User: The target is the RNA polymerase alpha subunit C-terminal domain-containing protein from Bradyrhizobium.

Target sequence: MHVSSGFAQTIELPELSEDADLRILDLEIEKLEKSDTYPYGLTRNKLDKLREAGFATIGQLADATDAELLRIDTIGTKSLNRIKDVVYQAIWM

Starting nanobody, numbered sequentially along its chain: QVQLQESGGGLVQAGGSLRLSCAASGRTSDIFMVGWFRQAPGKEREFVAAVLWSSDSTYNADSVKGRFTISRDNAKNTVSLQMNSLKPEDTAVYYCAAIVRNPDTGRYRRYWGQGTQVTVSS

All structures and binding outcomes here are computed predictions, untested by experiment.

The first step changes the nanobody's Gly35 to Arg and Tyr108 to Ile. Gly35 in CDR1 grazes target Trp92, while Tyr108 in CDR3 packs on target Leu22 and Leu25 and shares a backbone hydrogen bond with Leu22. Is the variant affinity-enhancing, affinity-reducing or neutral?

Model: Strongly affinity-reducing, by prediction. No reliable pose emerges. Arginine may crowd a spot that held no side chain, and isoleucine may cover the leucines poorly, but the two effects can't be separated.

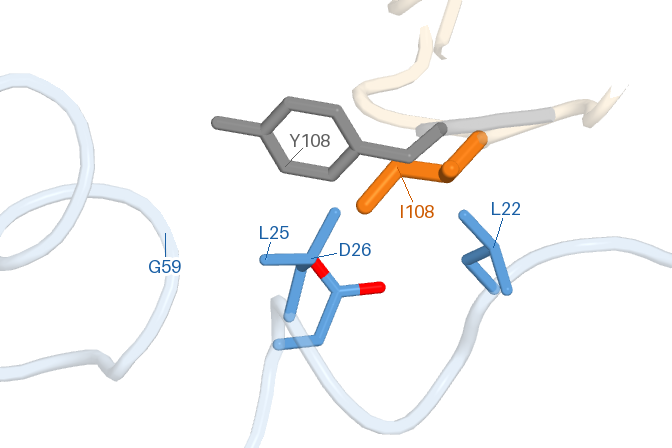
Tyr108 to Ile, overlaid on the parent pose near Leu22, Leu25 and Asp26, with the old side chain gray, the new one orange and target residues blue. Only one of the repeated predictions is pictured each time, with dashes for its possible hydrogen bonds; the text follows the consensus of the predictions, so the two can differ.

User: Met33 in CDR1 lies against target Tyr88 and Trp92. Could Met33 to Ile give a tighter hold?

Model: No, a looser hold is predicted, and the binding position becomes uncertain. Branched isoleucine probably fits beside these rings less easily than flexible methionine.

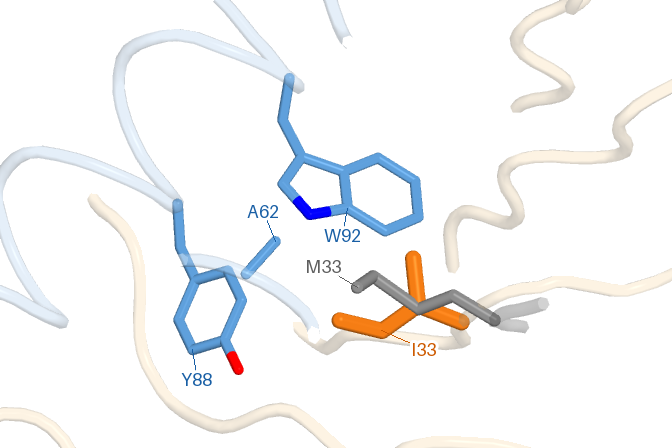
Met33 to Ile, with target Ala62, Tyr88 and Trp92.

User: Leu52 in CDR2 touches target Asp63. In CDR3, Arg107 forms a salt bridge with target Asp21, and Tyr111 brushes target Asp19. With Leu52 to Glu, Arg107 to Ile and Tyr111 to Met, should we expect improvement?

Model: No, expect a steep decline, with no convincing complex. Adding an acid and removing a positive charge both plausibly hurt against these aspartates, though no edit is tested alone.

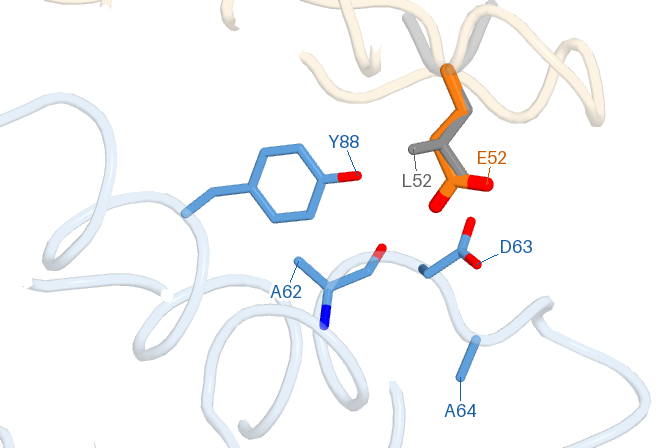
Leu52 to Glu, overlaid on the parent pose near target Ala62, Asp63 and Tyr88.

User: Ala50 in CDR2 nestles against target Tyr88 and Trp92. What's the likely effect of Ala50 to Trp?

Model: A predicted loss in binding. The nanobody can't be placed with confidence, perhaps because tryptophan is too large for the space beside those rings.

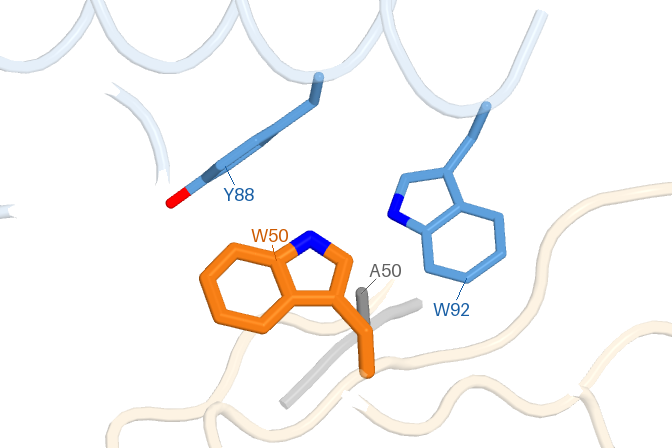
Ala50 to Trp, with target Tyr88 and Trp92.

User: Phe32 in CDR1 rests on target Ala62 and Asp63, and Arg107 pairs with target Asp21. Is it true that Phe32 to Glu and Arg107 to Glu would leave binding unaffected?

Model: No, predicted binding drops sharply, leaving no dependable pose. Both glutamates would face aspartates, so charge repulsion is the likely cause.

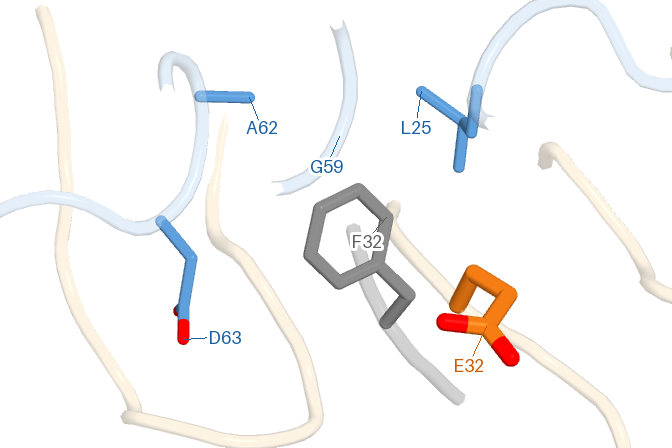
Phe32 to Glu, with target Leu25, Ala62 and Asp63.

User: How would you classify Leu52 to Met with Tyr108 to Arg? Leu52 meets target Asp63, and Tyr108 covers target Leu22 and Leu25.

Model: Affinity-reducing in the prediction, again without a trustworthy pose. Arginine may be a poor substitute for a ring on the leucines, although the methionine could also contribute.

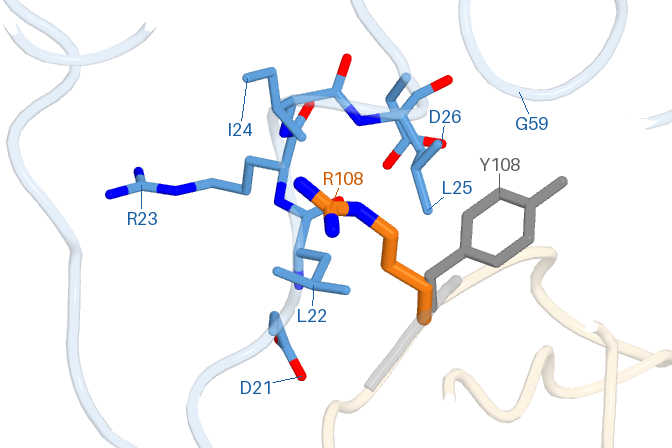
Tyr108 to Arg, overlaid on the parent pose near target Asp21, Leu22, Leu25 and Asp26.

User: Thr58 in CDR2 hydrogen-bonds through its backbone to target Lys84. Could Thr58 to Ile tighten the hold?

Model: No, the modelled hold is looser. Ile58 only grazes Lys84, and neighboring Tyr59 stops packing on that lysine. Since the lost bond comes from the backbone, the larger side chain probably acts by nudging this stretch of the nanobody out of position.

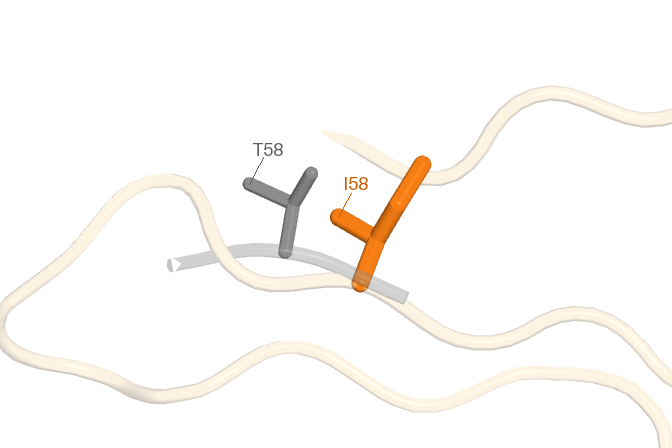
Thr58 to Ile, with no target residue near enough to be drawn.

User: Tyr59 in CDR2 packs on target Lys84, Asp85 and Tyr88 and hydrogen-bonds to Asp85. Ile99 in CDR3 touches target Leu22, Leu25 and Trp92, and Tyr108 shares those leucines. Should we expect improvement from Tyr59 to Gln, Ile99 to Trp and Tyr108 to Met?

Model: No, expect a large decline, with no credible pose. Losing two contacting rings and adding bulk at 99 may disrupt several patches at once.

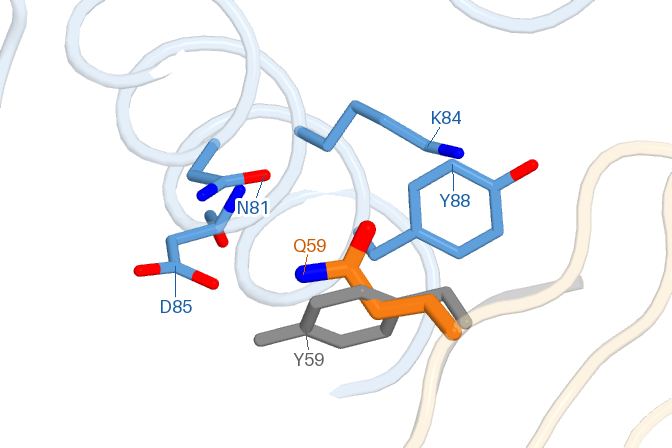
Tyr59 to Gln, overlaid on the parent pose near target Lys84, Asp85 and Tyr88.

User: What's the likely effect of Phe32 to Leu, Thr58 to Ser and Tyr108 to Trp? The old residues contact the target at Ala62 and Asp63, at Lys84, and at Leu22 and Leu25, respectively.

Model: A predicted gain in binding, so this becomes the parent sequence. Trp108 still covers both leucines and hydrogen-bonds to target Asp26, though the backbone bond to Leu22 goes. Leu32 keeps Asp63, and Ser58 keeps its Lys84 bond. Elsewhere, the nanobody's Ser57 gains a bond to the backbone of target Asp66, while Ile99 leaves Leu25. A broad ring with a hydrogen-bond donor plausibly suits leucines bordered by an acid, but the three edits share the credit.

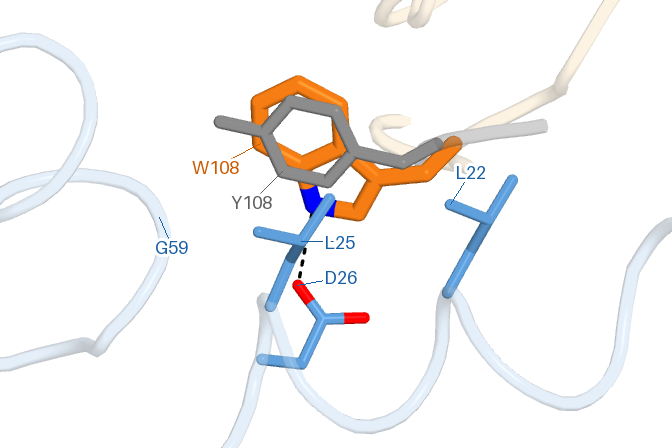
Tyr108 to Trp, with target Leu22, Leu25 and Asp26.

User: In CDR2, Ser55 skims target Thr65, Ser57 bonds to target Asp66, and Tyr59 contacts target Lys84, Asp85, Tyr88 and Met93. Would Ser55 to Thr, Ser57 to Gly and Tyr59 to Arg leave binding unaffected?

Model: No, computed binding falls steeply. Thr55 packs on Thr65, and Arg59 forms a salt bridge with Asp85 and bonds to the backbone of target Asn81. However, Gly57 makes no lasting contact and Ser58 loses Lys84. The new contacts apparently can't replace the serines' hydrogen bonds.

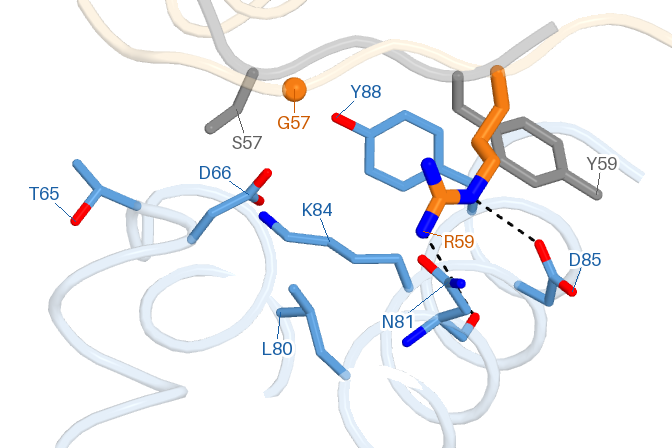
Tyr59 to Arg and Ser57 to Gly, with target Asp66, Asn81, Lys84, Asp85 and Tyr88.

User: Val34 in CDR1 has only slight contact with target Trp92. How would you classify Val34 to Tyr?

Model: Predicted to be affinity-reducing. Tyr34 is just as peripheral, so the contacts don't explain the loss.

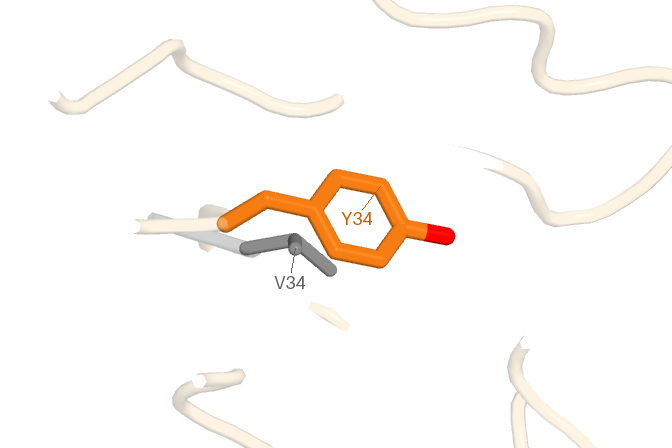
Val34 to Tyr, with no target residue within drawing range.

User: Ser55 lightly touches target Thr65. Could Ser55 to Gly give a tighter hold?

Model: Yes, a tighter hold is predicted, making this the parent sequence. Gly55 has no persistent target contact, Ser57 loses its bond to the Asp66 backbone, and the nanobody's Ala97 leaves target Trp92. None of that accounts for the gain, though glycine might ease the CDR2 turn.

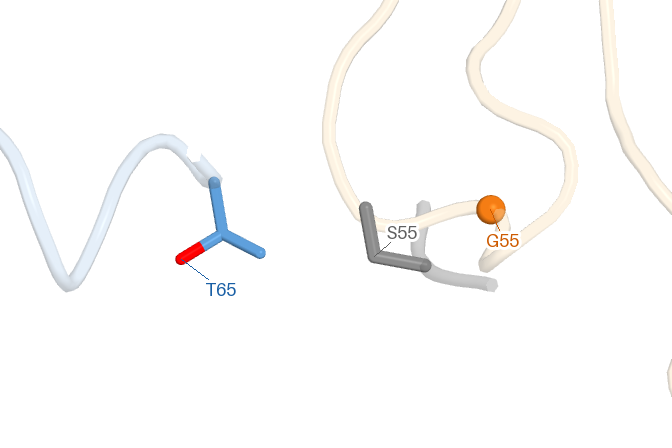
Ser55 to Gly, with target Thr65.

User: Ala50 sits against target Tyr88 and Trp92, Ser57 now bonds to target Asp66 and Lys84, and Ser58 also bonds to Lys84. Should we expect improvement from Ala50 to Arg, Ser57 to Arg and Ser58 to Thr?

Model: No, expect a major decline. The pose shifts, with Arg50 touching Trp92 and bonding to target Gln89, and Arg57 pairing with target Asp85. Thr58 loses contact, Tyr59 leaves Lys84, and Leu32 and Leu52 both leave target Asp63. The long arginines may not fit the original arrangement.

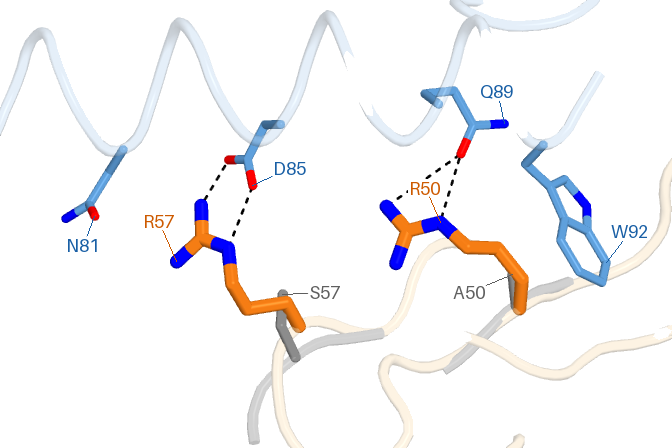
Ser57 to Arg and Ala50 to Arg, with the parent overlaid on the new pose near target Asp85, Gln89 and Trp92.

User: What's the likely effect of Ser57 to His, Ser58 to Gly and Ile99 to Pro? Both serines bond to target Lys84, Ser57 also holds target Asp66, and Ile99 touches target Leu22 and Trp92.

Model: A large predicted loss. His57 packs on Lys84 and target Tyr88 and makes a backbone bond to the latter, but the Asp66 link is gone. Gly58 loses contact, Pro99 keeps only Trp92, and Tyr59 loses both Lys84 and its bond to target Asp85. Disrupting the CDR2 hydrogen bonds again seems costly, though proline may also distort CDR3.

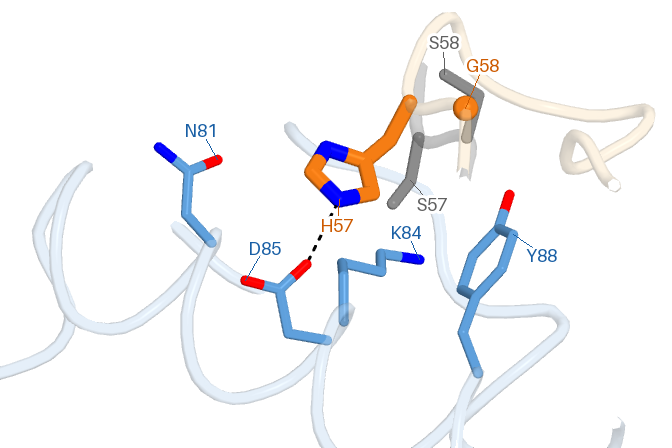
Ser57 to His and Ser58 to Gly, with the parent overlaid on the new pose near target Lys84, Asp85 and Tyr88.

User: Leu32 touches target Asp63, and Ala50 touches target Tyr88 and Trp92. Is it true that Leu32 to Lys and Ala50 to Ile would leave binding unaffected?

Model: No, predicted binding rises, and this becomes the parent sequence. Lys32 adds a salt bridge to Asp63. Ile50 packs on both rings as Met33 withdraws from them, and Trp108 gains target Gly59. Lysine complements the acid, and isoleucine probably fills space that tryptophan or arginine would overfill, but either edit could drive the gain.

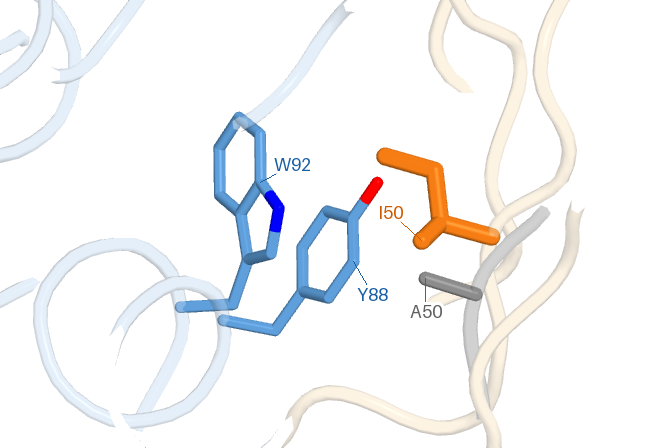
Ala50 to Ile, with target Tyr88 and Trp92.

User: Met33 now rests on target Ala62, and Trp108 on target Leu25 and Gly59. How would you classify Met33 to Gln with Trp108 to Tyr?

Model: Affinity-reducing, as modelled. Both new residues hydrogen-bond to target Asp63, and Tyr108 keeps Leu25, but Lys32 loses its salt bridge. They may be competing with the lysine for the same acid.

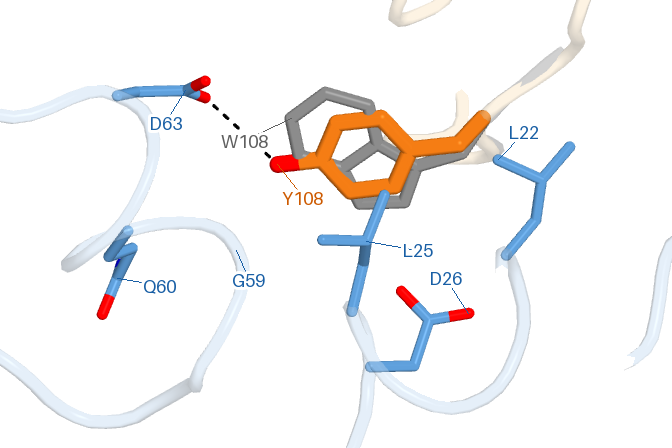
Trp108 to Tyr, with target Leu25, Gly59 and Asp63.

User: Which design is best overall, and what does this target want?

Model: The best carries Phe32 to Lys, Ala50 to Ile, Ser55 to Gly, Thr58 to Ser and Tyr108 to Trp. Its predicted binding is far better than the starting nanobody's, with a confidently modelled interface.

Final sequence: QVQLQESGGGLVQAGGSLRLSCAASGRTSDIKMVGWFRQAPGKEREFVAIVLWSGDSSYNADSVKGRFTISRDNAKNTVSLQMNSLKPEDTAVYYCAAIVRNPDTGRWRRYWGQGTQVTVSS

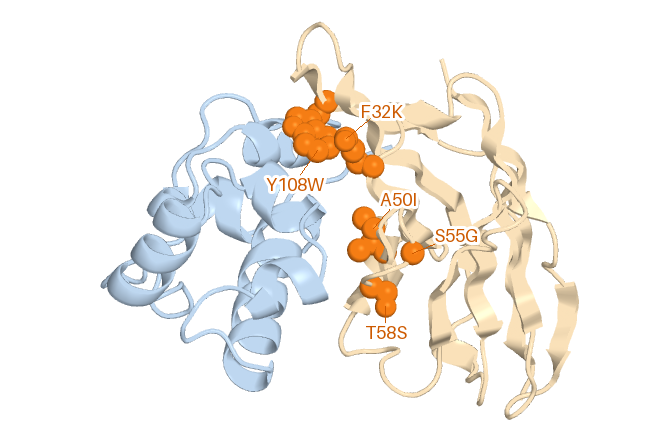
The final complex, with the target pale blue, the nanobody pale orange and side chains that differ from the start as orange spheres.

The predictions favor hydrophobic packing around target Tyr88 and Trp92. A medium-sized Ile50 meets both, while Ile99 and the framework's Phe37 and Phe47 surround Trp92. They also favor a broad aromatic ring at 108 against target Leu25 and Gly59, and flexible methionine at 33.

The target's acids appear to suit well-placed positive charges, with the nanobody's Lys32 on Asp63, Lys65 on Asp85 and Arg110 on Asp21. In CDR2, the preferred pattern is glycine at 55, small serines at 57 and 58 bonding to target Asp66 and Lys84, and tyrosine at 59 spanning target Lys84, Asp85, Tyr88 and Gln89.

The predictions disfavor acids facing the target's aspartates, bulky residues at 34 or 50, and new contacts that come at the expense of the CDR2 hydrogen bonds or the Lys32 salt bridge. Many of these preferences rest on combined edits, so they are less certain for any single position.